Researcher: What is the target, and what are we starting from?

Modeller: The target is a DUF190 domain-containing protein from unclassified Acinetobacter, and the sequence may be only one domain of it. The binder is an antibody Fv, a heavy-chain and a light-chain variable domain. No laboratory measurements are used here: the structures and the binding effects are all computational predictions.

Researcher: Here are the sequences, with residues numbered sequentially along each chain, not by an antibody scheme.

Target: MQGYQITFYSQLSVTQEGIPIHRWLLDVAKKMNLRGATVVNGREGLDHRGKFHSAGFFEMVDQPVLIQFILTAQESEQLFAYLKEIELELFYVKLDVEFGVIGSGE

Starting design: VH: EVQLQQSGAELARPGASVKLSCKASGYTSTLDLMQWVKQRPGQGLEWIGAIFIQLGTTRYIQNFKGKATLTADKSSSTAYMQLSSLASEDSAVYYCARTVFTEYTYSMEYWGQGTSVTVSS VL: DIVMTQSPASLSMAIGEKVTIRCITSTDVGDLVNWYQQKPGEPPKLLISEKFTLKPGVPSRFSSSGYGTDFVFTIENMLSEDVADYYCLQSYRSLRTFGGGTKLEIK

In silico complex, binder last:
Amino acid sequence: MQGYQITFYSQLSVTQEGIPIHRWLLDVAKKMNLRGATVVNGREGLDHRGKFHSAGFFEMVDQPVLIQFILTAQESEQLFAYLKEIELELFYVKLDVEFGVIGSGE
Amino acid sequence: EVQLQQSGAELARPGASVKLSCKASGYTSTLDLMQWVKQRPGQGLEWIGAIFIQLGTTRYIQNFKGKATLTADKSSSTAYMQLSSLASEDSAVYYCARTVFTEYTYSMEYWGQGTSVTVSS
Amino acid sequence: DIVMTQSPASLSMAIGEKVTIRCITSTDVGDLVNWYQQKPGEPPKLLISEKFTLKPGVPSRFSSSGYGTDFVFTIENMLSEDVADYYCLQSYRSLRTFGGGTKLEIK
Repeated sequence: MQGYQITFYSQLSVTQEGIPIHRWLLDVAKKMNLRGATVVNGREGLDHRGKFHSAGFFEMVDQPVLIQFILTAQESEQLFAYLKEIELELFYVKLDVEFGVIGSGE
Repeated sequence: EVQLQQSGAELARPGASVKLSCKASGYTSTLDLMQWVKQRPGQGLEWIGAIFIQLGTTRYIQNFKGKATLTADKSSSTAYMQLSSLASEDSAVYYCARTVFTEYTYSMEYWGQGTSVTVSS
Repeated sequence: DIVMTQSPASLSMAIGEKVTIRCITSTDVGDLVNWYQQKPGEPPKLLISEKFTLKPGVPSRFSSSGYGTDFVFTIENMLSEDVADYYCLQSYRSLRTFGGGTKLEIK
């Protein structure tokens, strides 16, 4: 299948509606019946504003987190429409990908 | 093609509540935004709020917080708007309108026929 | 809330004349403005969606341009069927707001 890998870049301390952003995004994925999302914890990072983040013991709350989606074009349009409508501001990267499941023909 | 069917005209007394409905026929989507618009006789259009039918997320412009309550039934693709504590200024035609999220458009492409609400003592 | 200042409030034009309607926004809305036509007794009709996209079936004499805070809606050749009320709306924020409207009549 053709589609996109969409990676949202954030930190564990960021919340949306009082919920950690990575959990909030997983809830959205579930409610919209998306193919799924994977949360990846980062060790260290320099964000797009030049701020340093670390998974150090005293900085666990500000640890980098990535939330990765693999979506079709239609799913991507709907996810971004929803995120715009709730006015979520989040740095992202969108890559063209081919994806599928070995053995299913998808 | 999406068609929106709104409930019939309402006649109500001051202080009462009414519940308007708007049903989308022949189409379901993973993401449907239903928007609501008020128009008093001879007046302009006034945006009230919106609901994501499948997710339940709502938005209200400040003037309608506490006045309008938006709900939805995703199994029937029906949106509802309850207007509470009715007063004469609530006499208006109320439209529902649906947004189709294609090519990053957010406009109200499909409109219901409107429901007239008349508040009289 | 984003304030949409639409002008003029009413306009009388002769057949064949150019109609110009303006919307000024209180904040930068990019190109996320759309335009609606409403005839008496009818619901509003979307004419021009975001990025000045003319909806199917809308005559090419209708157009819009602008960016940021200043927007223009134009009818190049007024016809009697264009007599209606016209509204701009910003969809940049989830809380949409309409302009005050323009009543277009034949002179």

Where does the binder sit?

Modeller: Mostly on two target helices. One offers Val28, Lys31 and Met32, the other Glu77 to Ile86, with Glu87 just beyond and Lys94 on a nearby strand. The surface mixes greasy patches with acids, notably Glu85 and Glu87. The heavy-chain covers most of it, while light-chain CDR-L3 meets the acidic end.

Researcher: The first round changes three heavy-chain residues: Leu55Met in CDR-H2, with Phe101Leu and Tyr104Asp in CDR-H3. What is predicted?

Modeller: The trio is predicted to boost binding, so it becomes the parent. Met55 keeps Leu55's packing against target Lys31, Met32 and Tyr82. Leu101 still packs on Glu85 but leaves Ala81, and Asp104 gives up Tyr104's packing on Glu77 and hydrogen bond to Lys94. Other contacts disappear too, so the contact list doesn't explain the gain, and no single mutation can claim it.

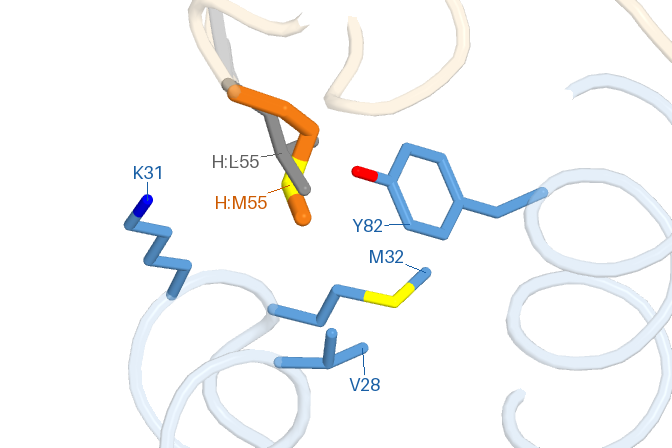
Heavy-chain Leu55Met near target Val28, Lys31, Met32 and Tyr82, with the old side chain gray, the new one orange and target residues blue. Each close-up shows one of several predicted models, with close polar atoms joined by dashes; the text goes by what most predictions agree on, which may be fewer bonds.

Researcher: Next is a single light-chain mutation in CDR-L3, Ser94Asn. How does it compare with the parent?

Modeller: It underperforms in silico, and the parent stays. Ser94 packs on target Glu85 and Glu87, and hydrogen-bonds to Glu87 through both its backbone and its side chain. Asn94 keeps the packing and the backbone bond, but its side chain bonds to the backbone of Glu85 instead. Perhaps the larger side chain suits this spot less well than a small hydroxyl.

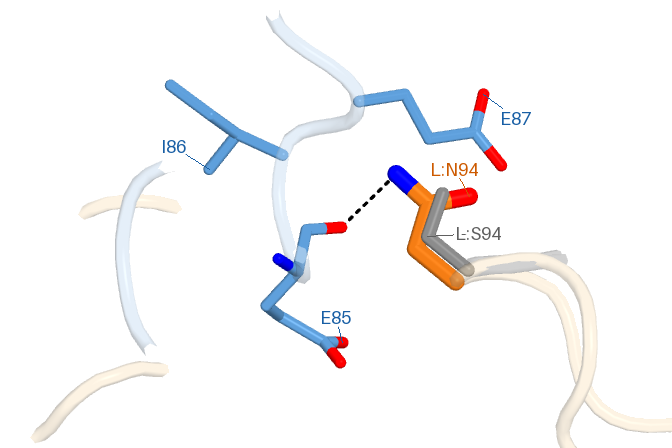
Light-chain Ser94Asn beside target Glu85, Ile86 and Glu87.

Researcher: Now three together: heavy-chain Leu31Val in CDR-H1, heavy-chain Met55Leu, which reverses an earlier change, and light-chain Val29Ile in CDR-L1.

Modeller: Together they look harmless, with no clear change in predicted binding, and they are not carried forward. Val31 keeps Leu31's packing on target Gln78 but loses Tyr82. Leu55 touches the same three residues as Met55, and light-chain residue 29 has no steady contact either way. All three swaps keep a greasy side chain, which may be why so little moves.

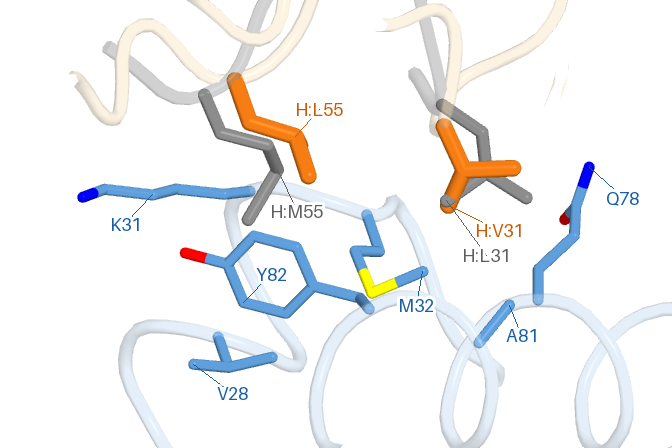
Heavy-chain Met55Leu and Leu31Val, with target Lys31, Met32, Gln78 and Tyr82 among the residues drawn.

Researcher: What about heavy-chain Phe52Tyr in CDR-H2, which adds only a hydroxyl?

Modeller: The modelled interface deteriorates, so Phe52 remains. Tyr52 keeps the packing on target Tyr82 and Glu85, and even adds Ile86 and a hydrogen bond to Glu85. Around it, though, heavy-chain Leu31 loses Tyr82, heavy-chain Arg59 loses Ile86 and light-chain Ser94 loses Glu85. One inference is that the added polar group doesn't repay those losses.

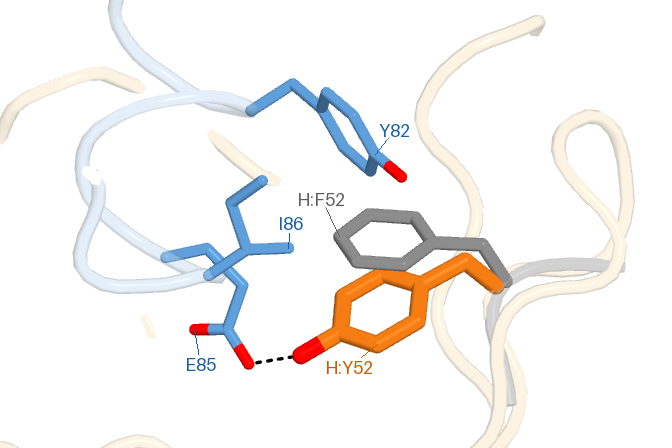
Heavy-chain Phe52Tyr with target Tyr82, Glu85 and Ile86.

Researcher: And light-chain Arg96Asn, in CDR-L3?

Modeller: That is predicted to be severely harmful, and the parent is unchanged. Arg96 forms a salt bridge with target Glu85. With Asn there, the model can't place the residue reliably, so its new contacts are unknown. The likely reason is charge: Asn is neutral and cannot replace a salt bridge to an acid.

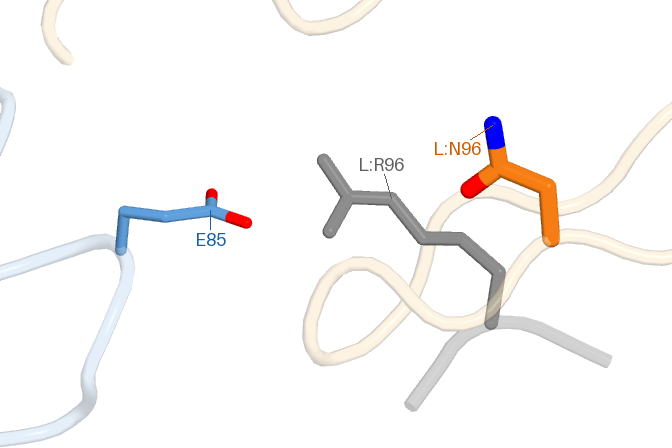
Light-chain Arg96Asn facing target Glu85.

Researcher: The next round joins three heavy-chain mutations: Phe52Lys and Thr57Gln in CDR-H2, and Leu101Trp in CDR-H3.

Modeller: This set falls far behind in the prediction and is dropped. In the parent, Phe52 packs on target Tyr82 and Glu85, Thr57 packs on Tyr82 and hydrogen-bonds to it, and Leu101 packs on Glu85. None of the replacements settles into a dependable position. Lys52 could in principle attract Glu85, but it gives up an aromatic ring beside Tyr82, which may cost more. The three effects can't be separated.

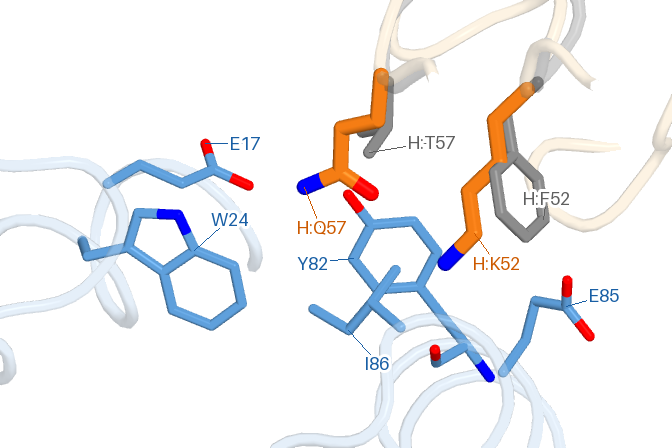
Heavy-chain Phe52Lys and Thr57Gln, laid onto the earlier design's pose, near target Tyr82, Glu85 and Ile86.

Researcher: Light-chain Arg93Met is next, again in CDR-L3. What does it do?

Modeller: It is predicted to diminish binding, so Arg93 stays in the parent. Arg93 makes a salt bridge with target Glu87, whereas Met93 only packs against that residue. Met has similar reach but no charge, so the lost attraction to the acid is the probable cause.

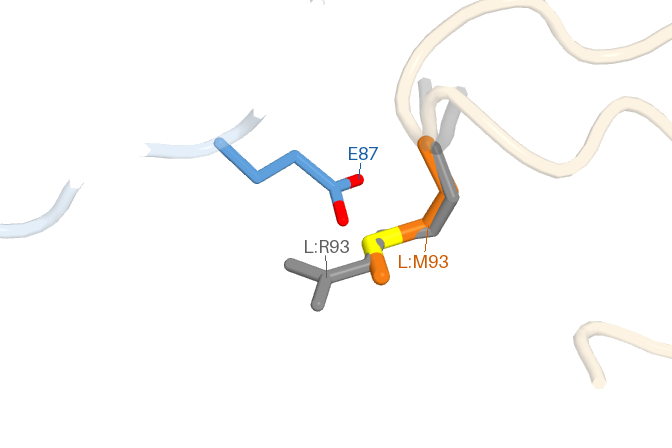
Light-chain Arg93Met next to target Glu87.

Researcher: Then a heavy-chain pair, Leu33Gln in CDR-H1 and Arg59Phe in CDR-H2?

Modeller: Strongly harmful, by the prediction, and the parent holds. Leu33 makes only slight contact with target Glu85. Arg59 does more, packing on Ile86 while its side chain hydrogen-bonds to that residue's backbone. Neither replacement is placed with any certainty. Phe cannot make Arg59's hydrogen bond, a plausible part of the loss, though Leu33Gln may contribute.

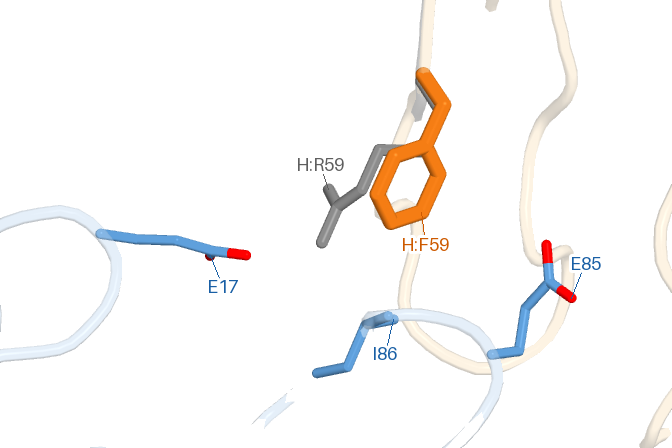
Heavy-chain Arg59Phe, laid onto the earlier design's pose, by target Glu85 and Ile86.

Researcher: What if arginines in both chains become acids: heavy-chain Arg59Glu with light-chain Arg93Glu?

Modeller: The pair comes out far behind in the prediction, and neither mutation is kept. The parent has Arg59 bonded to the backbone of target Ile86 and Arg93 in a salt bridge with Glu87. Neither new glutamate has a trustworthy position. Reversing the charge near target acids probably turns attraction into repulsion, but the round doesn't show which mutation costs more.

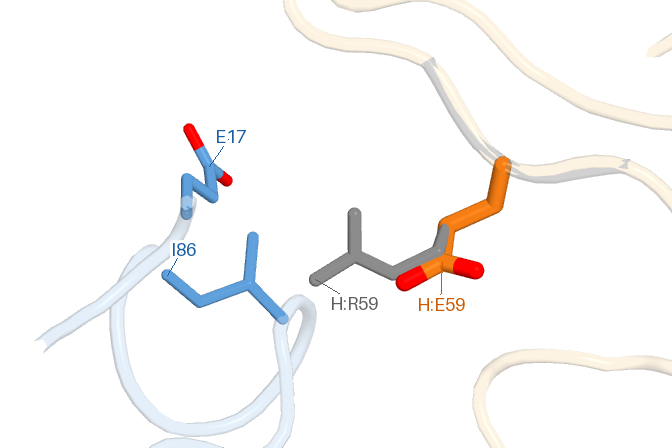
Heavy-chain Arg59Glu, laid onto the earlier design's pose, with target Ile86 nearby.

Researcher: Heavy-chain Leu31Val returns, now with heavy-chain Tyr106Phe in CDR-H3. How does this pair fare?

Modeller: It outperforms the parent in silico and takes its place. Val31 holds both of Leu31's contacts, target Gln78 and Tyr82. Phe106 packs on Lys84, where Tyr106 made only slight contact with Lys84 and Glu85. Heavy-chain Glu103 also gains packing on Lys84 and a backbone hydrogen bond to Glu77, despite the two acids lying close together. Less polar Phe may pack more readily here, but the pair shares the credit.

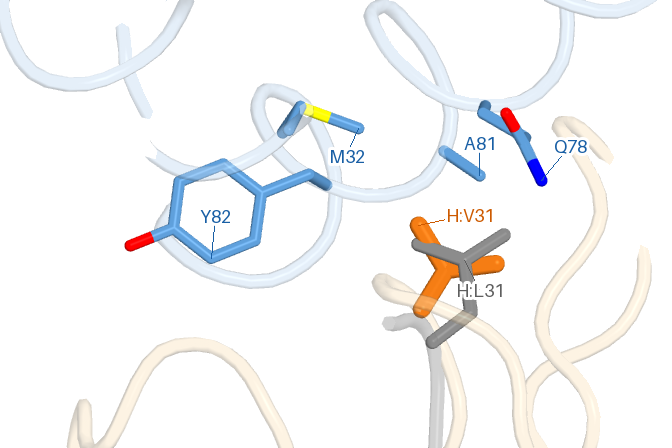
Heavy-chain Leu31Val with target Met32, Gln78, Ala81 and Tyr82.

Researcher: Next, heavy-chain Ile53Leu in CDR-H2 together with heavy-chain Phe106Pro.

Modeller: The prediction barely distinguishes this pair from the parent, which is retained. Residue 53 has no steady target contact before or after. Pro106 loses Phe106's packing on Lys84, and Glu103 loses its contacts with Glu77 and Lys84, while Leu101 gains Ala81. The packing by Phe106 therefore doesn't look decisive, unless Ile53Leu hides a cost.

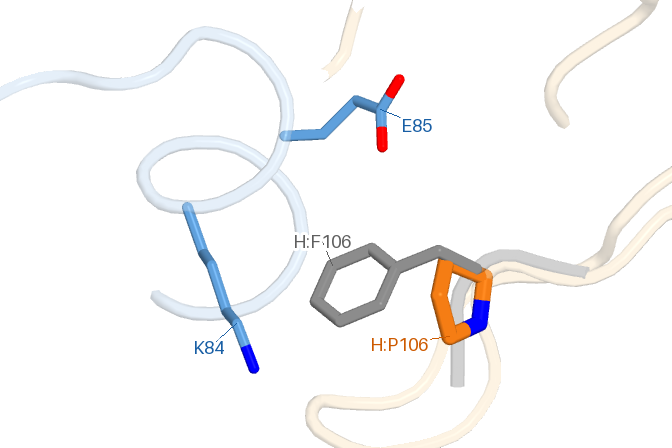
Heavy-chain Phe106Pro near target Lys84 and Glu85.

Researcher: Three polar replacements now: heavy-chain Ser29His and Val31Gln in CDR-H1, plus light-chain Ser94His.

Modeller: The modelled interface deteriorates badly, and the parent stands. His29 loses a slight touch on target Gln78. Gln31 keeps Gln78 but drops Tyr82. Light-chain His94 still hydrogen-bonds to Glu87 through backbone and side chain, yet no longer packs on Glu85. Arg59's bond to the backbone of Ile86 also goes. Polar Gln is probably a poorer neighbour for Tyr82 than Val, but the blame can't be divided.

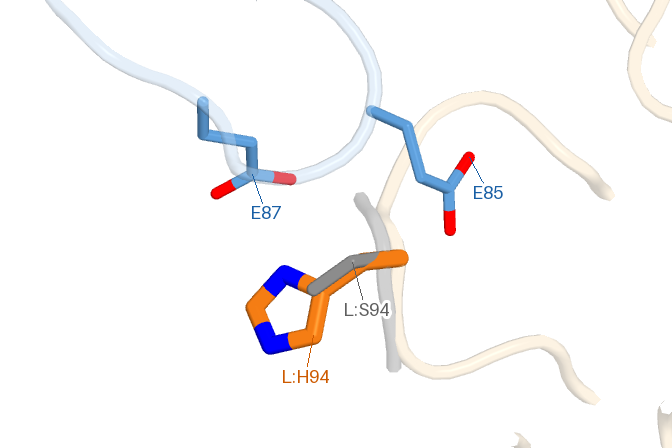
Light-chain Ser94His beside target Glu85 and Glu87.

Researcher: And heavy-chain Leu101Trp, this time with light-chain Arg93His?

Modeller: Together they are predicted to be harmful, so the parent keeps Leu101 and Arg93. Trp101 moves from target Glu85 to Glu77 and Ala81. Heavy-chain Phe106 gains Ala81 and Glu85, but Glu103 loses its backbone bond to Glu77 and its packing on Phe80 and Lys84. Residue 93 only grazes Glu87 in either form. Trp's bulk may disturb the CDR-H3 arrangement, though His93 could matter too.

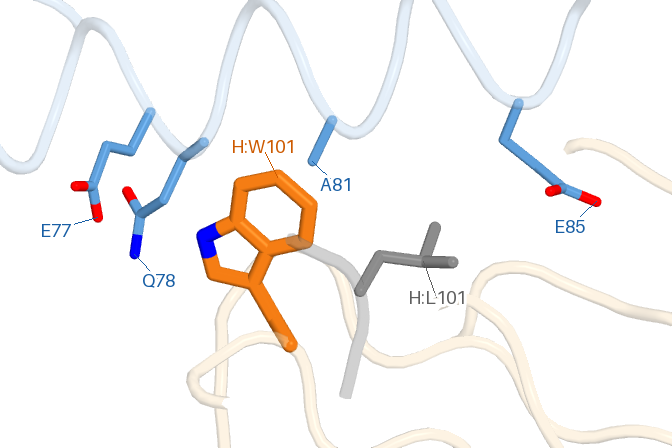
Heavy-chain Leu101Trp around target Glu77, Gln78, Ala81 and Glu85.

Researcher: What does heavy-chain Thr30Pro, a single change in CDR-H1, do?

Modeller: This mutation comes out ahead in the prediction and joins the parent. Pro30 packs on target Met32 just as Thr30 does, and Phe106 actually loses its packing on Lys84. The contacts therefore don't account for the gain. Proline does restrict the backbone, so a steadier loop is possible, but that is only an inference.

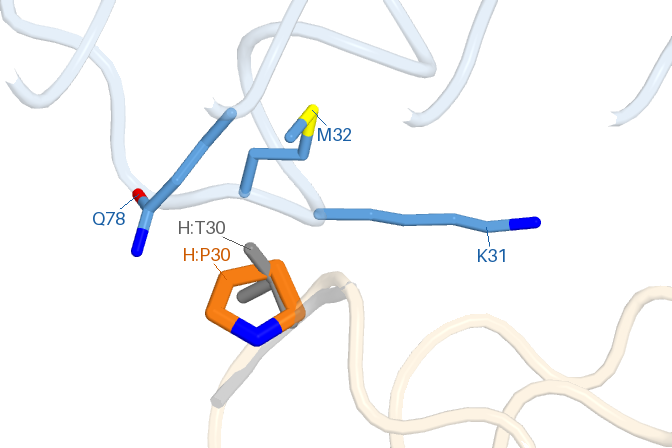
Heavy-chain Thr30Pro with target Lys31, Met32 and Gln78.

Researcher: Now the reverse mutation, heavy-chain Pro30Thr, alongside light-chain Ser94Gly.

Modeller: The pair is predicted to weaken binding, and the parent keeps Pro30 and Ser94. Thr30 still packs on target Met32. Gly94 merely brushes Glu85 and Glu87, without Ser94's hydrogen bonds to Glu87. Arg59 gains a salt bridge with Glu87 but trades its bond to the backbone of Ile86 for one to that of Glu85. Gly has no side chain to replace the hydroxyl, a likely cost, although Pro30Thr may add its own.

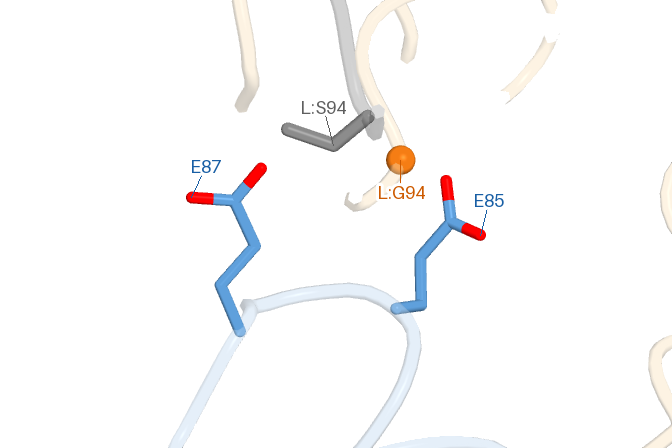
Light-chain Ser94Gly beside target Glu85 and Glu87.

Researcher: And heavy-chain Val100Ile, in CDR-H3?

Modeller: Harmless, with no clear predicted change, so Val100 stays. Neither side chain has a steady contact with the target, which fits the flat result for such a small increase in size.

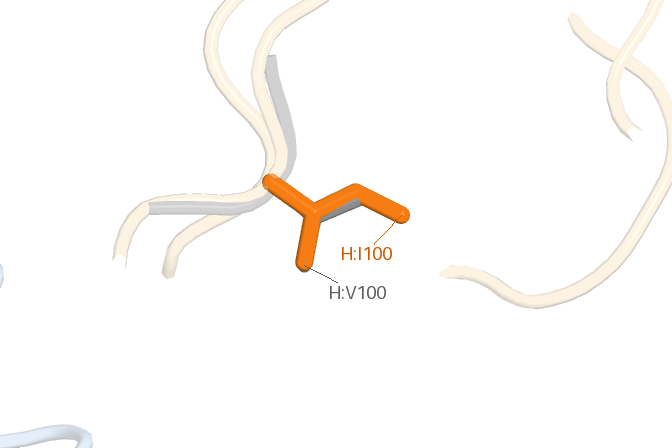
Heavy-chain Val100Ile, with no target residue close enough to be drawn.

Researcher: That was the last round. Which design is the overall best?

Modeller: The parent after Thr30Pro. It carries heavy-chain Thr30Pro, Leu31Val, Leu55Met, Phe101Leu, Tyr104Asp and Tyr106Phe, with the light-chain unchanged. It is predicted to bind far better than the start, though confidence in its modelled interface is only moderate.

Final design: VH: EVQLQQSGAELARPGASVKLSCKASGYTSPVDLMQWVKQRPGQGLEWIGAIFIQMGTTRYIQNFKGKATLTADKSSSTAYMQLSSLASEDSAVYYCARTVLTEDTFSMEYWGQGTSVTVSS VL: DIVMTQSPASLSMAIGEKVTIRCITSTDVGDLVNWYQQKPGEPPKLLISEKFTLKPGVPSRFSSSGYGTDFVFTIENMLSEDVADYYCLQSYRSLRTFGGGTKLEIK

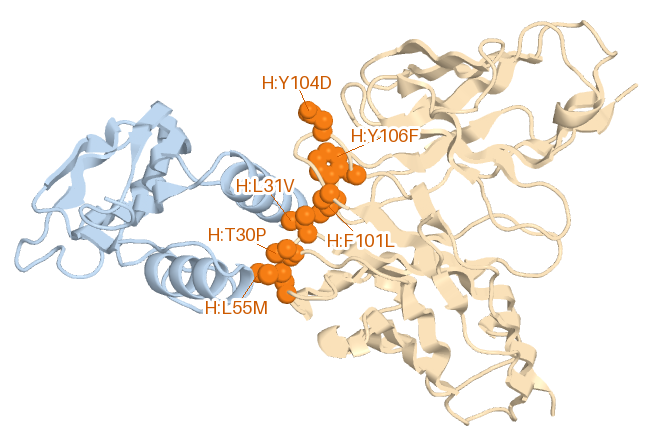
The whole final complex, with the target pale blue, the binder pale orange and the side chains that differ from the start shown as orange spheres.

Researcher: So what does this target want from a binder?

Modeller: At the acidic end, the predictions favor positive charge. Light-chain Arg96 faces target Glu85, and losing it alone is very costly. Light-chain Arg93 near Glu87 also earns its place, since Met alone is worse. Heavy-chain Arg59 appears important beside Ile86, but both of its replacements were tested in pairs.

Between those arginines, light-chain Ser94 favors a small side chain with a hydroxyl. Asn alone is worse, and Gly and His appear only in losing combinations.

On the helices, the predictions favor greasy side chains: Phe at heavy-chain 52, where even Tyr is worse, and Val or Leu at 31, near Gln78 and Tyr82. Position 55 seems to accept Met or Leu against Lys31, Met32 and Tyr82. Leu at 101 looks safer than Trp, which appears only in losing combinations. Pro at 30 is favored on its own, for reasons the contacts don't show. Positions 100 and probably 106 are more forgiving.

What to avoid is neutralizing or reversing the arginines, putting polar or charged groups in place of Phe52, and judging a mutation by its number of contacts: Phe52Tyr gains a hydrogen bond and still falls behind.